Engineer: The target is a response regulator receiver protein from Desulfovibrionaceae, possibly one domain of it: MPRFLVVDDSSSARRFLQGILTPLGECDMAASGMEAVLSVARAMEDGWRYDAIFMDIMMPEVDGLTACRKIREMEAAAGLDFCDISRIVVISCLSDSGHVLDAQFESGADVYLTKPVEVGAVQEVLRNLGLSGEQLIGMDGEEF

The starting nanobody, numbered sequentially along its chain, is: EVQLVESGGGLVQAGGSLRLSCVASGITVSRRFLAWYRQPPGNERDWVATILGGKTYYADSVKGRFTVSRDNAKNTLYLQMNSLEPEDTATYYCWDALNDIWGQGTLVTVSS

This is the structural model for those sequences.
Amino acid sequence: MPRFLVVDDSSSARRFLQGILTPLGECDMAASGMEAVLSVARAMEDGWRYDAIFMDIMMPEVDGLTACRKIREMEAAAGLDFCDISRIVVISCLSDSGHVLDAQFESGADVYLTKPVEVGAVQEVLRNLGLSGEQLIGMDGEEF
Amino acid sequence: EVQLVESGGGLVQAGGSLRLSCVASGITVSRRFLAWYRQPPGNERDWVATILGGKTYYADSVKGRFTVSRDNAKNTLYLQMNSLEPEDTATYYCWDALNDIWGQGTLVTVSS
Repeated sequence: MPRFLVVDDSSSARRFLQGILTPLGECDMAASGMEAVLSVARAMEDGWRYDAIFMDIMMPEVDGLTACRKIREMEAAAGLDFCDISRIVVISCLSDSGHVLDAQFESGADVYLTKPVEVGAVQEVLRNLGLSGEQLIGMDGEEF
Repeated sequence: EVQLVESGGGLVQAGGSLRLSCVASGITVSRRFLAWYRQPPGNERDWVATILGGKTYYADSVKGRFTVSRDNAKNTLYLQMNSLEPEDTATYYCWDALNDIWGQGTLVTVSS
């Protein structure tokens, strides 16, 4: 069963994503980049990791891209490779796509979502990451 | 306020051993996410070893030769380095991942 972390300083944004993710797996919440980093550290100490982290990048104090870099540093410092690290979905506004692309490469994020975040967009991301499960239950074994 | 102070570096012959210490203040080392990094001369900082709760992790280049440990009573993180090689020459830093605090470093020079 997948484990999710939702990181946003807005309680309504966290609850929106929680509503989408809870049917698919367990969902933890963080209100800041630092709280997200602490949640990841605790998971690693307990011997597990989040399958996907949904990270809003515009937060006070520790922004989401800084939190992503920190998470990747902690994973590297635990000797984790690509197969073992969490998937990170960054959520941003469209206002600075050039800056966002550069930060995505440097932060280690896997996927980008733009605001406003819609249910269908989240479900498509989960399908592409192999975390939805419903669409790909081998009904007749077709592949493309 | 949070400080990490490394010590124990020095000049050592290849095949020798050193133990580095990282004394912490402002935090407790118990069960904390703490790591050792090193920066060889003219190169980038590389991860060496990590202690997190009851678990330890090592870079492939040091596995079997280096051991990370902690002494909660002395609030100190250790790196025991055995079978040292010239390529282990670097400034060694300890890192508190959660506060993103680094020590000042201690230089280890391994001579052939």

Analyst: All structures and binding effects here are inferred by computation rather than measured.

Engineer: The binder's Leu52, in CDR2, rests against the target's Met44 and Glu45. What is the predicted effect of Leu52Phe on binding?

Analyst: Negative. The mutant has no reliable pose, so its contacts are unknown. An aromatic ring may fit poorly against this stretch of target helix.

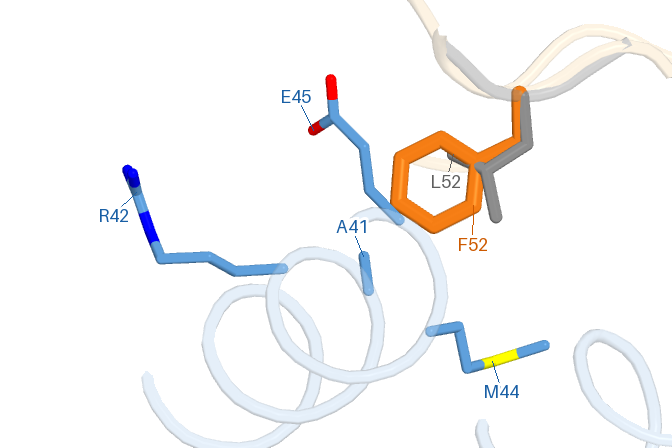
Leu52Phe overlaid on the parent's pose near the target's Met44 and Glu45, with the old side chain gray, the new one orange and target residues blue. Each close-up shows one of several predicted models, with close polar atoms joined by dashes; only those that persist from model to model count as bonds in the text.

Engineer: Should Leu52Lys, at that same contact, go into affinity maturation?

Analyst: No, it is predicted to undermine binding, and its placement is uncertain. Lysine could in principle pair with the target's Glu45, but probably makes a poor neighbor for nonpolar Met44.

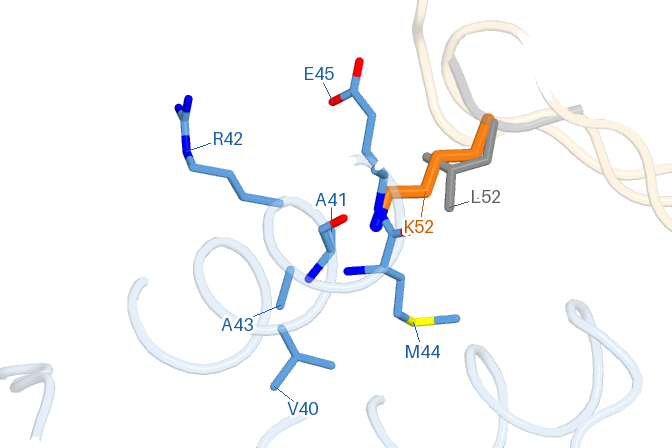
Leu52Lys overlaid on the parent's pose near the target's Met44 and Glu45.

Engineer: Leu98, in the binder's CDR3, touches the target's Leu38. True or false: Leu98Tyr would boost affinity.

Analyst: False; predicted affinity goes down. No dependable complex emerges, perhaps because tyrosine needs more room than the site offers.

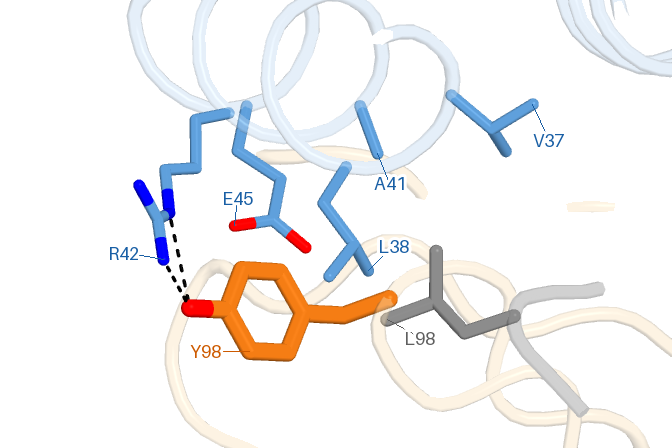
Leu98Tyr with the target's Val37, Leu38 and Ala41.

Engineer: The binder's Phe33, in CDR1, sits against the target's Met44, Met74 and Ala77. Does the Phe33Tyr mutant lose affinity?

Analyst: Yes, by prediction, and its binding mode is unresolved. The added hydroxyl may land among nonpolar side chains without a hydrogen-bond partner.

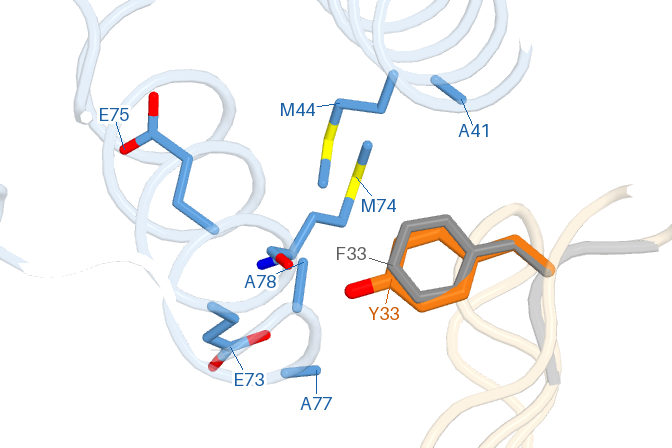
Phe33Tyr overlaid on the parent's pose near the target's Met44, Met74 and Ala77.

Engineer: Asp100, in CDR3, contacts the target's Lys70 and forms a salt bridge with it, but also lies near its negatively charged Glu73. Evaluate Asp100Glu.

Analyst: Computed affinity decreases, with no trustworthy pose. Glutamate keeps the charge, so any repulsion from Glu73 probably remains, while its extra length may disturb the salt bridge.

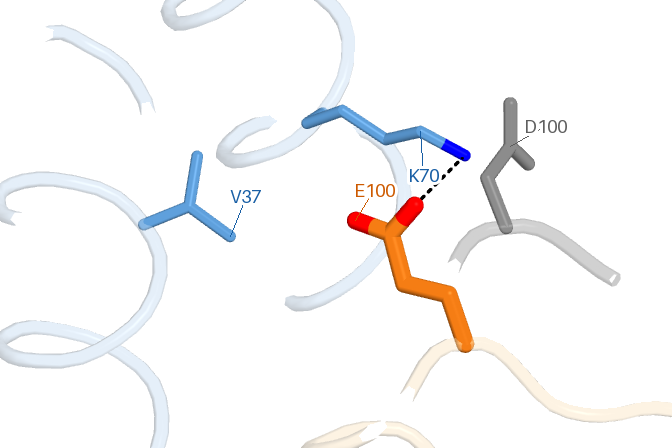
Asp100Glu with the target's Val37 and Lys70.

Engineer: Gly53, in CDR2, only grazes the target's Glu45. What is the predicted effect of Gly53Arg?

Analyst: Negative. Despite the opposite charge nearby, the mutant cannot be placed with confidence. The loop may need glycine's small size or backbone freedom.

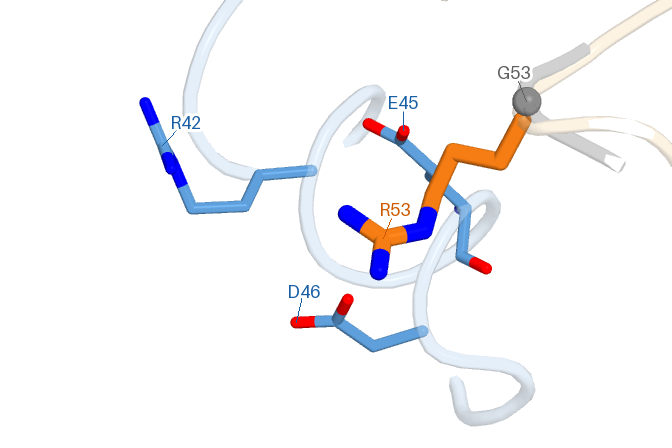
Gly53Arg overlaid on the parent's pose near the target's Arg42, Glu45 and Asp46.

Engineer: Back to the binder's Leu98, beside the target's Leu38. Should Leu98Phe go forward?

Analyst: No, it is expected to weaken binding, and the pose is again unclear. Phenylalanine lacks tyrosine's hydroxyl, so ring bulk is the likelier problem for both.

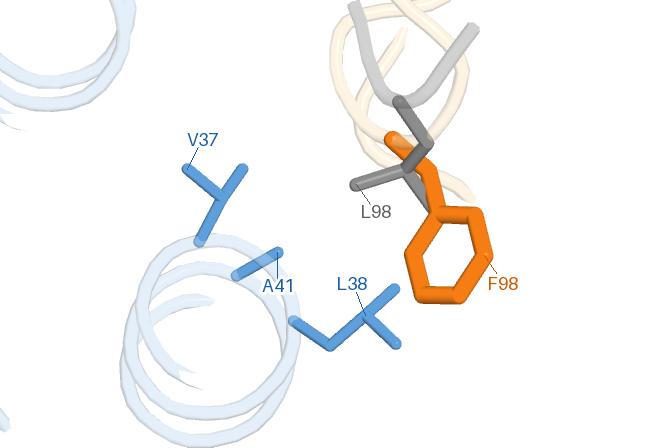
Leu98Phe with the target's Val37, Leu38 and Ala41.

Engineer: True or false: Phe33Ile, replacing the ring against the target's Met44, Met74 and Ala77, would raise affinity.

Analyst: False; modelled affinity falls, and no convincing arrangement appears. Isoleucine is hydrophobic too, but may be too short to span those residues.

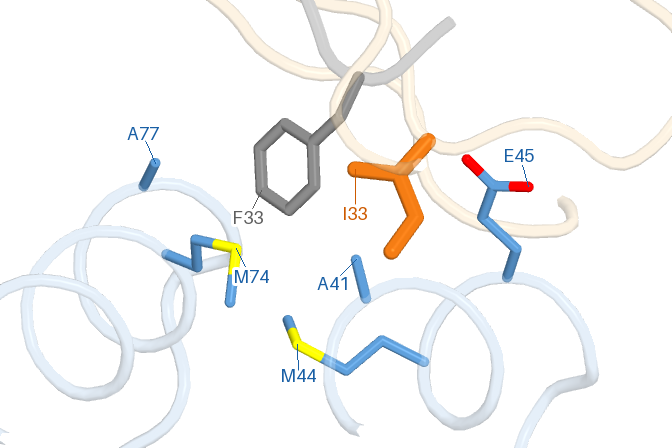
Phe33Ile with the target's Met44, Met74 and Ala77.

Engineer: Does Gly53Tyr, at that faint contact with the target's Glu45, cost affinity?

Analyst: Yes, a loss is predicted, with the docking left uncertain. Charged and aromatic replacements both fare worse, suggesting that a large side chain is unwelcome here.

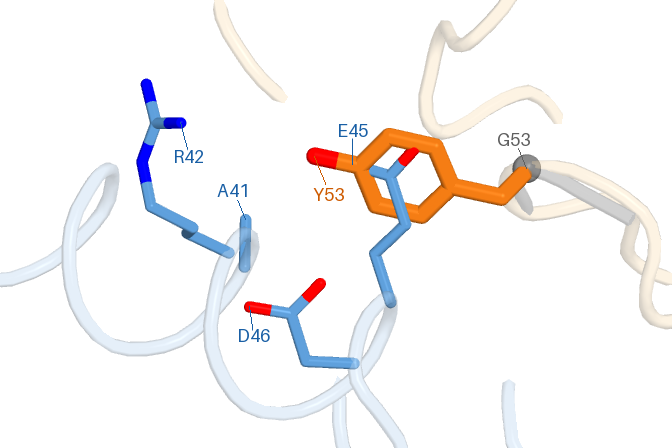
Gly53Tyr overlaid on the parent's pose near the target's Arg42, Glu45 and Asp46.

Engineer: Evaluate Leu52Ile, again where the binder meets the target's Met44 and Glu45.

Analyst: Predicted affinity increases, and this mutant becomes the parent. Ile52 lies against Glu45 but no longer Met44, so the contacts don't explain the gain. Branching nearer the backbone may steady CDR2 while keeping the side chain compact and nonpolar.

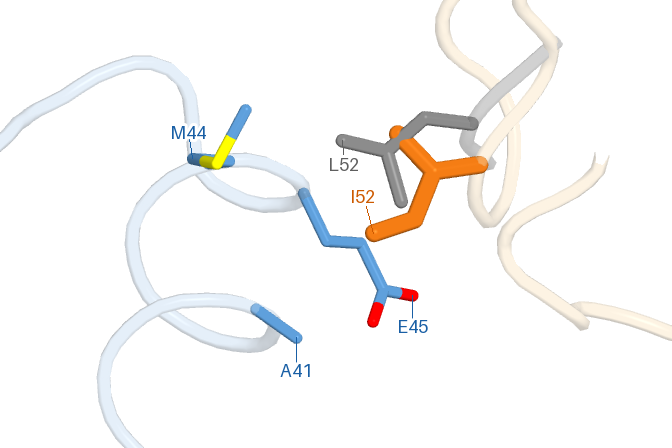
Leu52Ile with the target's Ala41, Met44 and Glu45.

Engineer: On that parent, what does Phe33Asp do to binding, at the ring's contact with the target's Met44, Met74 and Ala77?

Analyst: The predicted effect is strongly negative, with no credible pose. Aspartate probably removes the ring's packing and also pushes a charge into a hydrophobic patch.

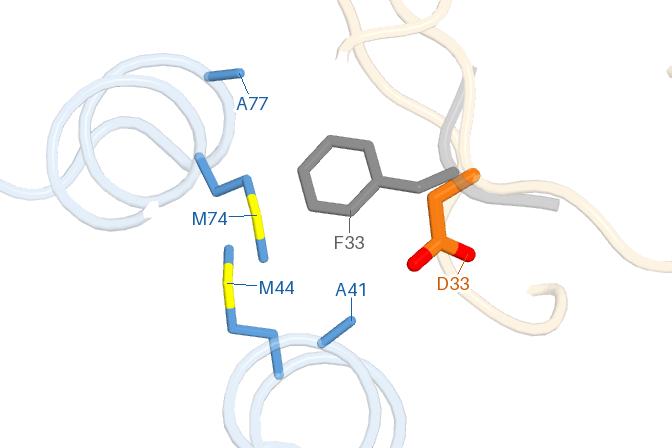
Phe33Asp overlaid on the parent's pose near the target's Met44, Met74 and Ala77.

Engineer: Should Leu98Pro, at the contact with the target's Leu38, go into the next round?

Analyst: Yes, it is predicted to boost binding and joins the parent. Pro98 meets the target's Ala41 instead. The binder's Phe33 gains packing and a backbone hydrogen bond with the target's Glu45, while the binder's Arg31 trades its salt bridge to Glu45 for a hydrogen bond to that residue's backbone. The binder's Trp47 leaves the target's Gly79, and its Ala97 loses a backbone hydrogen bond to the target's Lys70. Compact, rigid proline may let CDR3 settle where aromatic rings would crowd it.

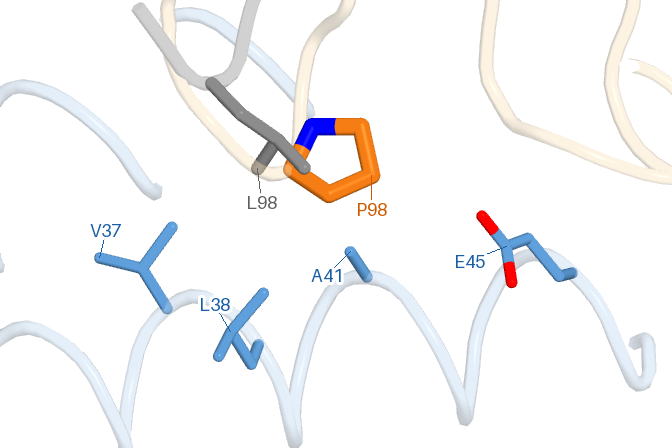
Leu98Pro with the target's Val37, Leu38, Ala41 and Glu45.

Engineer: Phe33 now touches the target's Met44, Glu45, Met74 and Ala77, and its backbone hydrogen-bonds to Glu45. True or false: Phe33Leu would boost affinity.

Analyst: False; predicted affinity drops sharply, and the pose is unreliable. As with isoleucine, hydrophobicity alone seems insufficient. The site appears to need a flat, nonpolar ring.

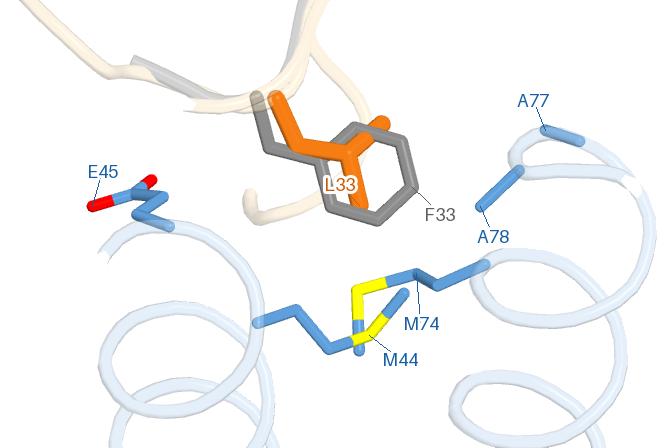
Phe33Leu with the target's Met44, Glu45, Met74 and Ala77.

Engineer: In the current parent, Ile52 reaches the target's Met44, Glu45 and Ala78. Does Ile52His lose affinity?

Analyst: Yes, a large loss is predicted, without a well-defined complex. A polar ring probably fits poorly where compact aliphatic side chains do best.

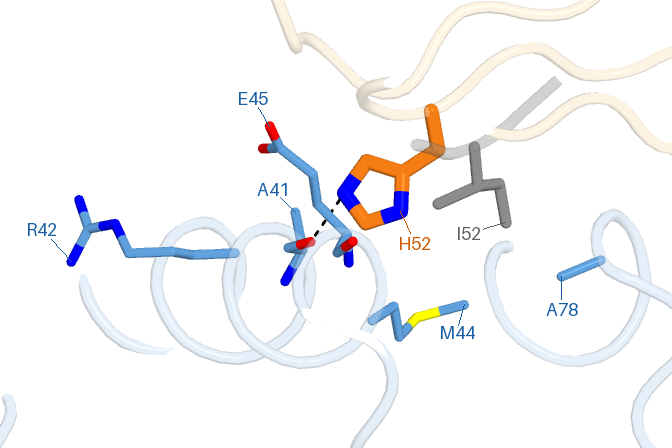
Ile52His with the target's Met44, Glu45 and Ala78.

Engineer: Trp95, in the binder's CDR3, leans on the target's Glu73 and Met74. Evaluate Trp95Thr.

Analyst: Computed affinity decreases greatly, and the mutant's position is in doubt. Threonine likely leaves a gap over that helix, and the tryptophan may also support CDR3 itself.

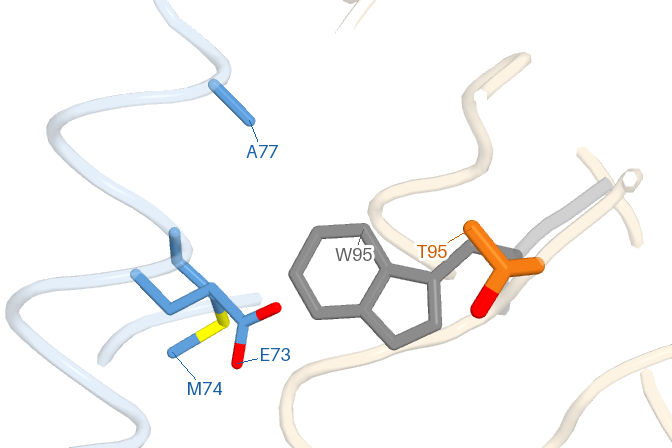
Trp95Thr overlaid on the parent's pose near the target's Glu73, Met74 and Ala77.

Engineer: Asp100 still forms a salt bridge with the target's Lys70 and sits near its Glu73. What is the predicted effect of Asp100Trp?

Analyst: Positive, so it is carried forward. Trp100 lies against the target's Lys70, Glu73 and Met74. The binder's framework Tyr37 gains a hydrogen bond to Glu73, and its Phe33 reaches the target's Ala41. Meanwhile the binder's Arg31 loses its hydrogen bond to the target's Glu45, Ile52 leaves the target's Ala78, and Trp95 leaves Glu73. Broad packing and relief from charge repulsion, which glutamate could not offer, plausibly outweigh the lost salt bridge.

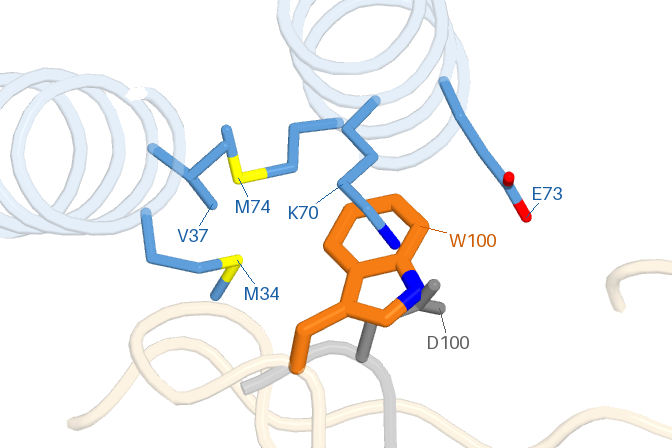
Asp100Trp with the target's Val37, Lys70, Glu73 and Met74.

Engineer: Thr50, in CDR2, touches the target's Ala77 and hydrogen-bonds to its backbone. Should Thr50Ser go forward?

Analyst: Yes, it is predicted to strengthen binding and becomes the parent. Ser50 keeps the hydrogen bond without the packing, and the binder's Ile52 regains the target's Ala78. Dropping the methyl group may let CDR2 sit closer.

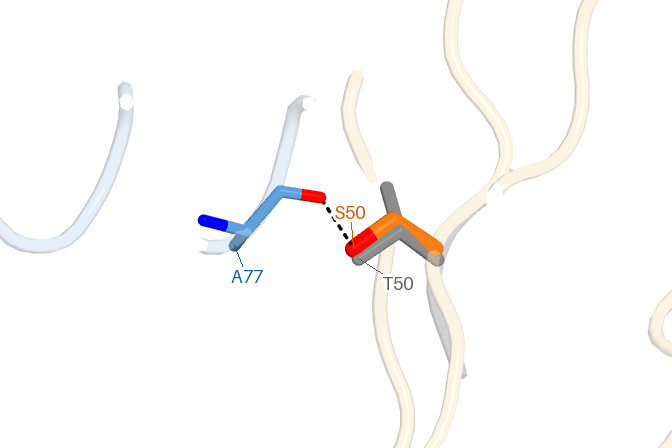
Thr50Ser with the target's Ala77.

Engineer: Which design is best overall?

Analyst: The one carrying Thr50Ser, Leu52Ile, Leu98Pro and Asp100Trp, which has a confidently modelled interface and is predicted to bind far better than the start: EVQLVESGGGLVQAGGSLRLSCVASGITVSRRFLAWYRQPPGNERDWVASIIGGKTYYADSVKGRFTVSRDNAKNTLYLQMNSLEPEDTATYYCWDAPNWIWGQGTLVTVSS

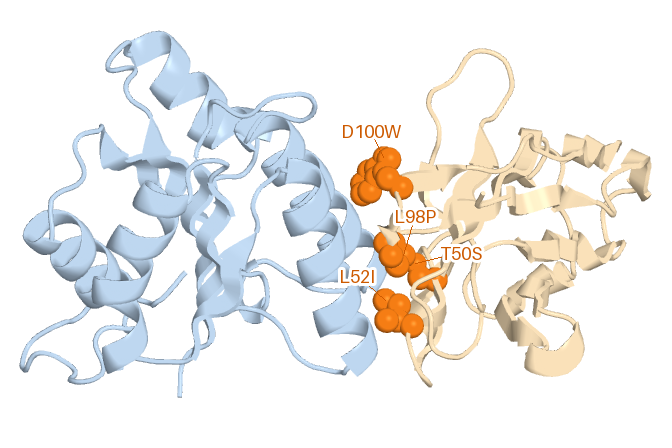
The whole final complex, with the target pale blue, the binder pale orange and side chains that differ from the start as orange spheres.

Engineer: What does this target want from a binder?

Analyst: The predictions favor close, mostly nonpolar packing on two helical stretches of the target, Val37 to Glu45 and Lys70 to Ala78. The binder's Phe33 spans both and outperforms every replacement tried. Trp95 covers the target's Met74, and tryptophan at binder position 100 covers its Val37, Lys70, Glu73 and Met74.

Around those rings, the predictions favor compact binder residues: isoleucine at 52, proline at 98, glycine at 53, and serine at 50 for its hydrogen bond to the target's Ala77 backbone. The binder's Tyr37 adds a hydrogen bond to the target's Glu73, while Trp47, Tyr57 and Ala97 contribute further packing.

They disfavor smaller or more polar residues at binder position 33, threonine at 95, rings or lysine at 52, large side chains at 53, aromatics at 98 and acids at 100. The binder's Arg32 remains near the target's Arg42, a possible repulsion that no mutant tests.